Engineer: The target is a bacterial nucleotidyltransferase, or possibly one domain of it, and the binder is a nanobody.

Target sequence: MSTEVRWHYRFRNFSRAYTLLREALEREVAELNELEREGVIQRFEYTFELAWLTLKDRLEYDGVVLATVTPRNVIREAFAAKLITDGAAWTDMLTDRNLMSHTYDFARFETVIENIRNRYLALLDDLYQRFGLEALE

Starting nanobody: QVQLVESGGGLVQAGGSLRLSCAASGSISSLDLMGWYRQAPGKQRELVAAILKFNFTNYADSVKGRFTISRDNAKNTVYLQMNSLKPGDTAVYYCNLRILGRDAVESYWGQGTQVTVSS

Predicted structure:
Amino acid sequence: MSTEVRWHYRFRNFSRAYTLLREALEREVAELNELEREGVIQRFEYTFELAWLTLKDRLEYDGVVLATVTPRNVIREAFAAKLITDGAAWTDMLTDRNLMSHTYDFARFETVIENIRNRYLALLDDLYQRFGLEALE
Amino acid sequence: QVQLVESGGGLVQAGGSLRLSCAASGSISSLDLMGWYRQAPGKQRELVAAILKFNFTNYADSVKGRFTISRDNAKNTVYLQMNSLKPGDTAVYYCNLRILGRDAVESYWGQGTQVTVSS
Repeated sequence: MSTEVRWHYRFRNFSRAYTLLREALEREVAELNELEREGVIQRFEYTFELAWLTLKDRLEYDGVVLATVTPRNVIREAFAAKLITDGAAWTDMLTDRNLMSHTYDFARFETVIENIRNRYLALLDDLYQRFGLEALE
Repeated sequence: QVQLVESGGGLVQAGGSLRLSCAASGSISSLDLMGWYRQAPGKQRELVAAILKFNFTNYADSVKGRFTISRDNAKNTVYLQMNSLKPGDTAVYYCNLRILGRDAVESYWGQGTQVTVSS
């Protein structure tokens, strides 16, 4: 199996998770009960995990040697390699993902869901579009 | 199996318009990527326009502003509206569907439709 197939495989999983997240965000947060809000958060966390792993696999395909395999380092290297264009927003997204694993504050879930909808979804949209077109070859 | 049926090609004078259609067989809720490619004699097949989920679109620089891709999900049909046609647009146009399956990407092609733009 070639290296091209590896990042394509990861991207397929990202695409499925991304689709489910995007569909969950079609409803207003005020219409979601607490379990549904937790579901959106779980879909976001899973989608983000697959996003940075897709970037990792693509960097390795491009011949980049990663000294450290962490979301932060992969985001930094992906920005340097011009795979992503808004490194600051990606870093903020990572920070918010990390904060969610340390809280039971349901009011914070509403704020995070609005950040996902209004700010972070666009980053995932860009990743989907770029790699979707490249995977077609 | 998925089959793609293309229509709408033909001969047209420069400055004219054509609308290509590509109907996919059955109700395919897992459609991820549909697009139009073209191949002129002696040249490599090139992507002209693509439409992804959530109606994200992409166009080759040579057709931006002149061509519009759209989709009717109820009919599983993708359209390419081609305006302000130039002789350089002459090619066989192919519809493509990519399905991102669990284990593999599946790719389906139509048989192609000729577009000829005369001076």

Where is the site?

Analyst: It is mostly helical and joins two stretches of the target, one including Arg12, Tyr18, Thr19 and Arg22, the other running from Asp125 to the chain's end. Numbering is sequential along each chain, not by an antibody scheme. All structures and binding outcomes here are computed; none is measured.

Engineer: What happens with alanine in place of the binder's Met34, in CDR1?

Analyst: Computed binding goes up, and this candidate becomes the template, the best design so far and the base for further edits. Neither side chain holds a steady contact with the target, so the effect is presumably indirect. The binder's Leu33 and Leu47 now rest against target Leu133, and its Leu100 against target Arg16, while its Leu52 and Arg98 lose some packing.

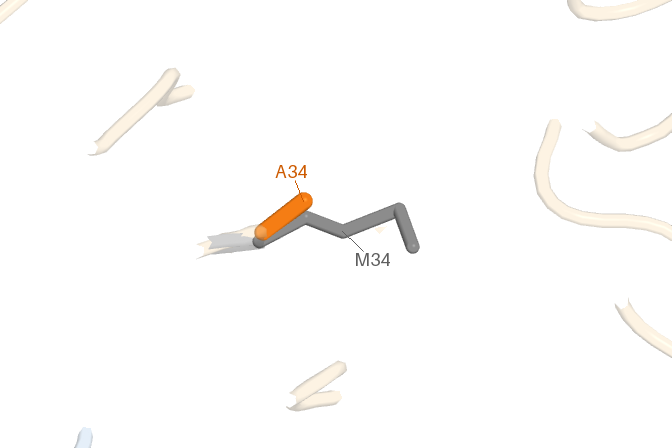
Alanine in place of Met34, with no target residue near enough to draw; close-ups show old side chains in gray, new ones in orange and target residues in blue. Dashes in these pictures mark polar contacts in a single prediction; a bond that most other predictions lack is treated as absent in the text.

Engineer: And isoleucine in place of Leu52, in CDR2?

Analyst: That is predicted to bind far more weakly, so the template stays. Leucine lies against the target's Tyr128 and Gly132; isoleucine keeps Tyr128 but trades Gly132 for Gln129. Next door, the binder's Lys53 loses its backbone hydrogen bond to Tyr128. Branching closer to the backbone may seat the loop differently against this helix.

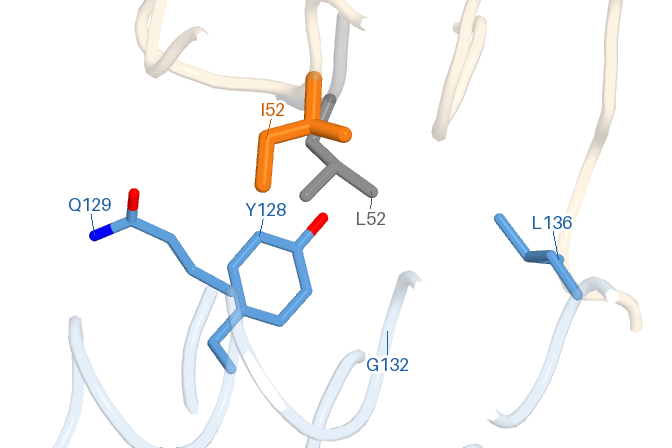
Isoleucine in place of Leu52, with target Tyr128, Gln129, Gly132 and Leu136.

Engineer: How about lysine in place of Asp32 together with glutamate in place of Leu100?

Analyst: The pair is predicted to bind worse and is dropped. Position 32 only grazes the target either way. In CDR3, Leu100 packs against the target's Arg12 and Arg16, whereas glutamate forms a salt bridge with Arg16. That pairs opposite charges, but the packing goes, as do backbone hydrogen bonds from the binder's Lys53 and Gly101. Either edit could be responsible.

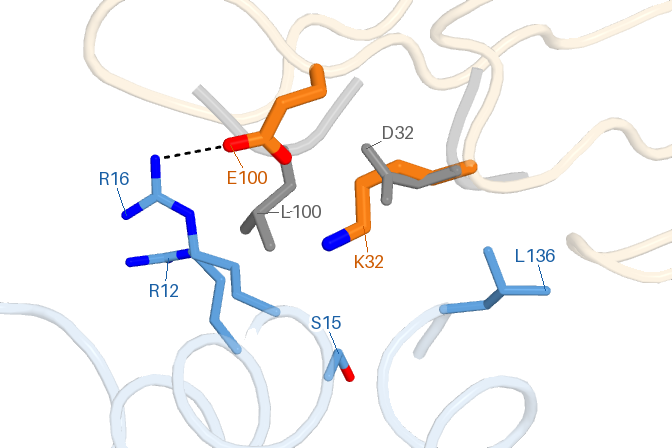
Lysine in place of Asp32 and glutamate in place of Leu100, with target Arg12, Ser15, Arg16 and Leu136.

Engineer: What about threonine in place of Phe56, with aspartate in place of Ala104?

Analyst: A large predicted loss, with no reliable bound arrangement. In the template, which stands, CDR2's Phe56 covers the target's Asp125, Tyr128 and Gln129, while Ala104 merely brushes target Arg12. Losing the ring is the likelier cause, though this candidate cannot separate the edits.

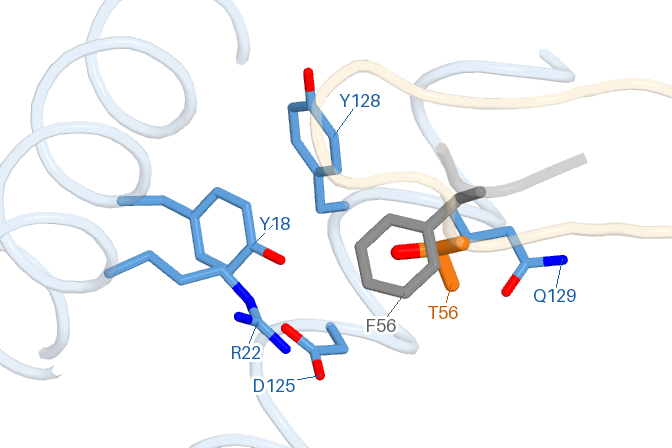
Threonine in place of Phe56, with target Tyr18, Arg22, Asp125, Tyr128 and Gln129.

Engineer: How does isoleucine in place of Phe54 fare?

Analyst: Computed binding drops sharply, and phenylalanine stays. Its ring, also in CDR2, sits against the target's Tyr18, Thr19 and Arg22; with isoleucine the nanobody has no dependable placement. Both are hydrophobic, so the patch may need a broad, flat surface as well.

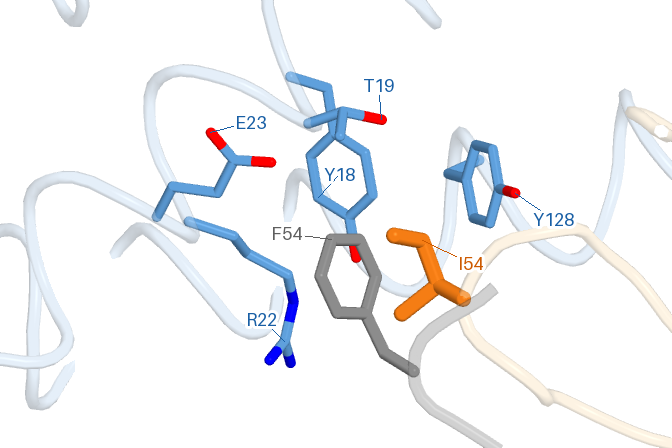
Isoleucine in place of Phe54, with target Tyr18, Thr19, Arg22, Glu23 and Tyr128.

Engineer: Suppose we take arginine in place of Leu52 and methionine in place of Phe56?

Analyst: That is expected to be a much weaker binder, so neither is kept. Arginine retains leucine's packing partners and adds hydrogen bonds to the target's Tyr128 and the backbone of its Gln129. Methionine touches the same residues as the ring. However, the binder's Lys53 again loses its backbone bond to Tyr128. The new bonds may not repay a poorer fit or a partly buried charge, but neither edit is isolated.

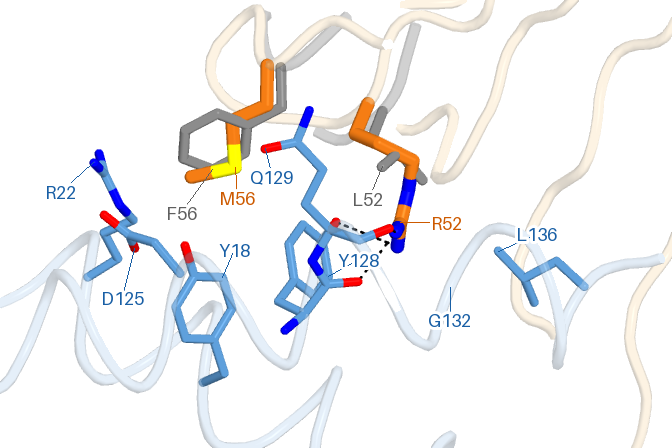
Arginine in place of Leu52 and methionine in place of Phe56, with target residues including Asp125, Tyr128, Gln129 and Gly132.

Engineer: And serine in place of Phe56, alone?

Analyst: It is predicted to bind far worse, leaving the template unchanged. No trustworthy complex emerges, and this time the loss belongs to position 56 alone. Serine is probably too small and polar to replace the ring's cover over the target's Asp125, Tyr128 and Gln129.

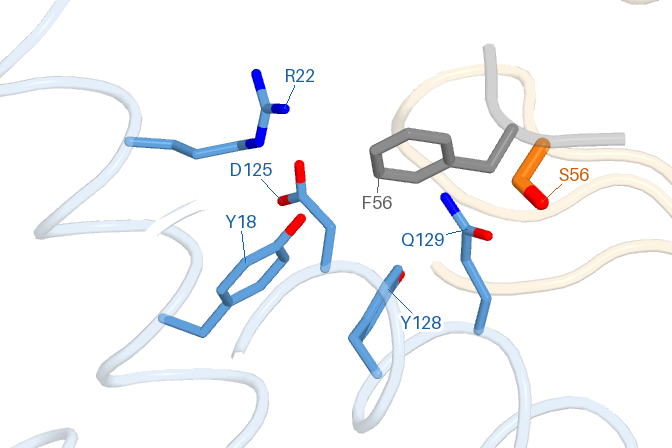
Serine in place of Phe56, with target Tyr18, Arg22, Asp125, Tyr128 and Gln129.

Engineer: What does serine in place of Phe54 do?

Analyst: Computed binding falls steeply, and the edit is discarded. The nanobody's position becomes uncertain. A short hydroxyl side chain offers little to the target's Tyr18, Thr19 and Arg22, where a ring can lie against both an aromatic neighbour and an arginine's long side chain.

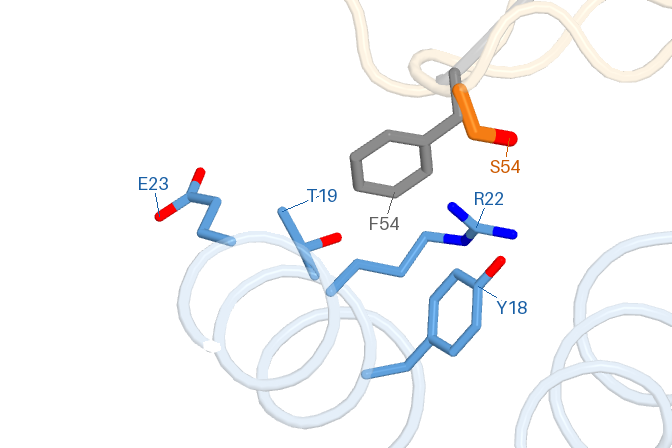
Serine in place of Phe54, with target Tyr18, Thr19, Arg22 and Glu23.

Engineer: What about glutamine in place of Phe54?

Analyst: The result is a large predicted loss, so the template holds. The nanobody shifts on the target, and glutamine makes no lasting contact where phenylalanine did. With isoleucine and serine, this suggests that neither greasiness nor polar groups substitute for the ring.

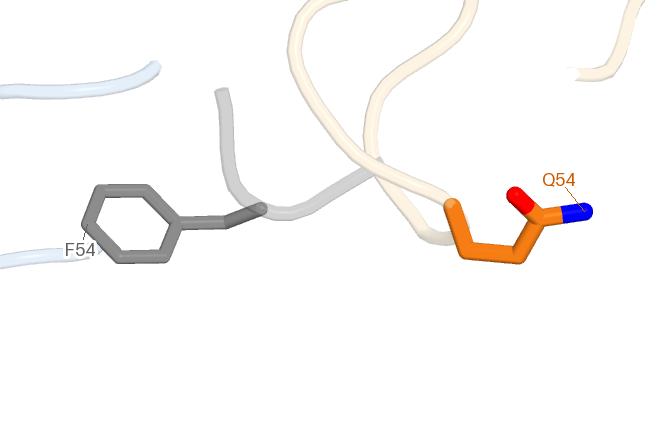
Glutamine in place of Phe54, with the old binder laid onto the new pose and no target residue close enough to draw.

Engineer: How about isoleucine in place of Val105, in CDR3?

Analyst: Computed binding is essentially unchanged, and valine stays. Valine packs against the target's Arg12 and Leu136; isoleucine keeps Arg12 and reaches Glu4 instead of Leu136. Elsewhere the binder gains contacts with target Ala135 and Leu136 but loses others with Leu133 and Arg16. The position seems to tolerate the extra carbon without profiting from it.

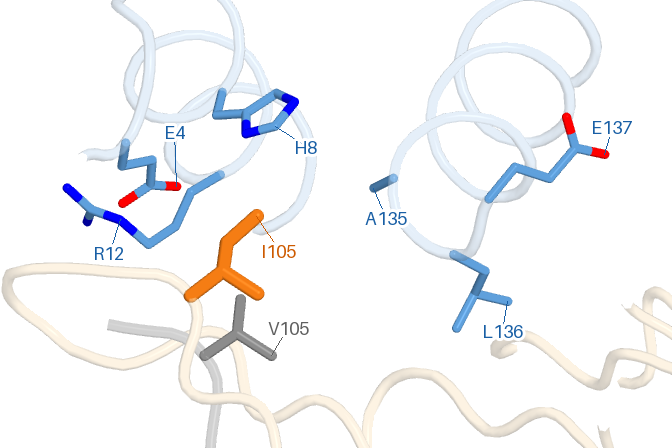
Isoleucine in place of Val105, with target Glu4, His8, Arg12, Ala135, Leu136 and Glu137.

Engineer: And asparagine in place of Phe56?

Analyst: This candidate is predicted to bind much more weakly and is set aside. No convincing docking remains. An amide could in principle hydrogen-bond with the target's Asp125 or Gln129, but what this spot seems to reward is broad packing across them and Tyr128.

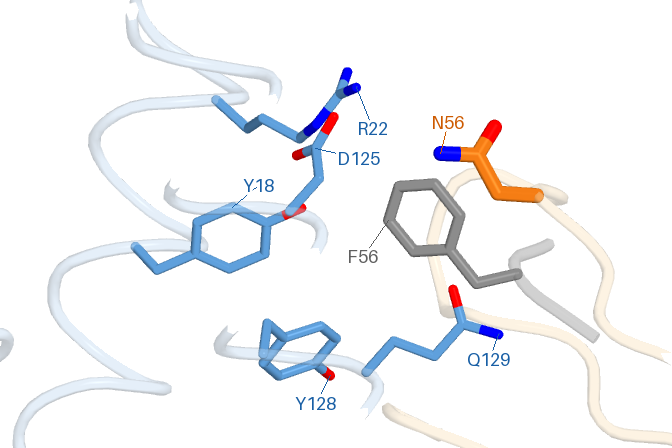
Asparagine in place of Phe56, with target Tyr18, Arg22, Asp125, Tyr128 and Gln129.

Engineer: What comes of lysine in place of Arg98, with serine in place of Ala104?

Analyst: The candidate is predicted to bind more tightly and becomes the template, carrying both CDR3 edits. Arginine leans on the target's Glu137, whereas lysine packs against its Leu136. Serine, like alanine, only skims target Arg12. The binder's framework Tyr37 gains a hydrogen bond to Leu136's backbone, and its Gly101 a backbone bond to Arg12, though Leu33, Leu100 and Val105 shed some packing. A better fit around the target's tail is plausible, but neither edit can take sole credit.

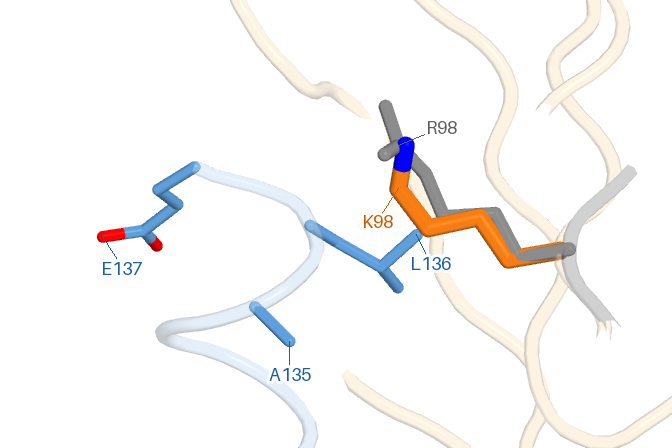
Lysine in place of Arg98, with target Ala135, Leu136 and Glu137.

Engineer: What about isoleucine in place of Phe56 plus tyrosine in place of Thr57?

Analyst: Computed binding goes down a long way, and both edits are dropped. Isoleucine still meets the target's Asp125, Tyr128 and Gln129, and position 57 goes from brushing Gln129 to a backbone hydrogen bond with it. The contacts don't explain the loss. It fits the other candidates lacking Phe56, but tyrosine could contribute.

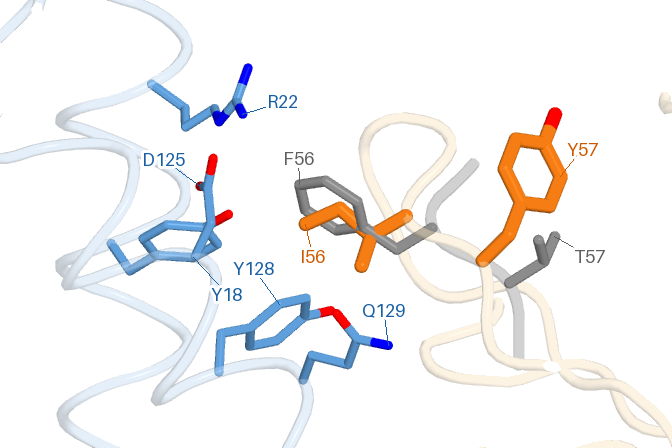
Isoleucine in place of Phe56 and tyrosine in place of Thr57, with target Tyr18, Arg22, Asp125, Tyr128 and Gln129.

Engineer: How does arginine in place of Asn96, at the base of CDR3, fare?

Analyst: It brings a predicted gain and joins the template. Asparagine hardly reaches the target's Leu136, while the longer arginine hydrogen-bonds to that residue's backbone. The binder's Lys98 also gains a salt bridge with target Glu4 and a hydrogen bond to the backbone of target Ala135, and its Leu100 makes a backbone bond to target Arg16. Positive hydrogen-bond donors probably suit the exposed carbonyls at this helix end.

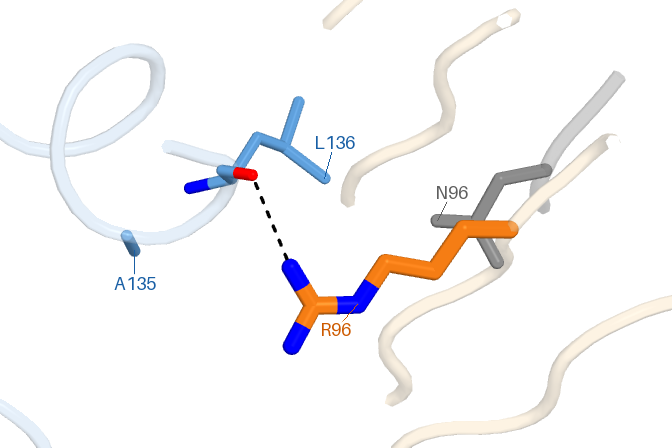
Arginine in place of Asn96, with target Ala135 and Leu136.

Engineer: And proline in place of Arg102?

Analyst: It is predicted to bind about as well, so the template is retained. The binder's arginine sits at the fringe of the target's Arg12 and Arg16. Proline packs against Arg16, and the binder's Asp103 gains a backbone hydrogen bond to Arg12, but these additions bring no evident benefit.

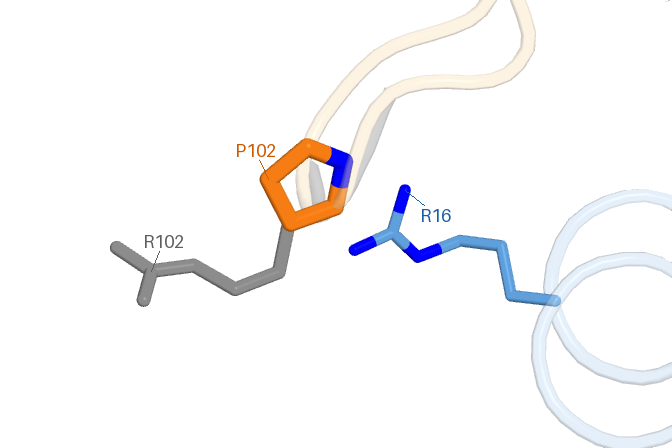
Proline in place of Arg102, with target Arg16.

Engineer: Which design comes out best overall?

Analyst: The one with alanine in place of Met34, arginine in place of Asn96, lysine in place of Arg98 and serine in place of Ala104. It is predicted to bind far better than the starting nanobody, and its interface is modelled with confidence.

Best design: QVQLVESGGGLVQAGGSLRLSCAASGSISSLDLAGWYRQAPGKQRELVAAILKFNFTNYADSVKGRFTISRDNAKNTVYLQMNSLKPGDTAVYYCRLKILGRDSVESYWGQGTQVTVSS

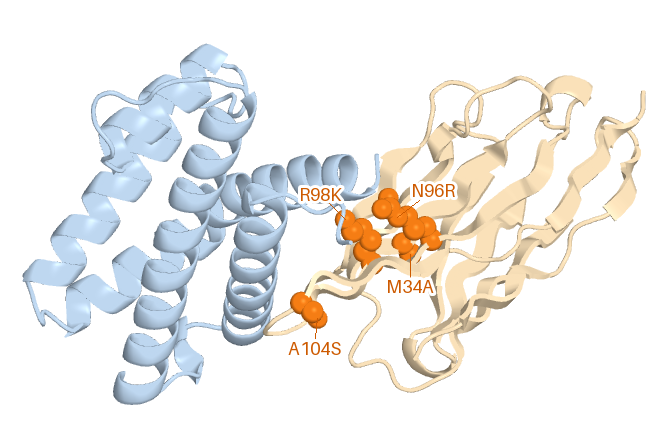
The whole final complex, with the target in pale blue, the binder in pale orange and side chains that differ from the start as orange spheres.

Engineer: So what does this target want from a binder?

Analyst: The predictions favor two aromatic anchors in CDR2: Phe54 against the target's Tyr18, Thr19 and Arg22, and Phe56 across its Asp125, Tyr128 and Gln129. Beside them, they favor leucine at binder position 52, with Lys53's backbone bonded to target Tyr128.

At the target's tail, they favor long, positive side chains at binder positions 96 and 98, which join the binder's Tyr37 in bonding to the backbone of Ala135 and Leu136. Small alanine is preferred to methionine at binder position 34, and the binder's Leu100 and Val105 supply nonpolar packing against target Arg12. Positions 102 and 105 each tolerate the replacement tried.

The predictions argue against swapping either phenylalanine for an aliphatic or polar residue, and against assuming that an added salt bridge or hydrogen bond will make up for disturbed packing.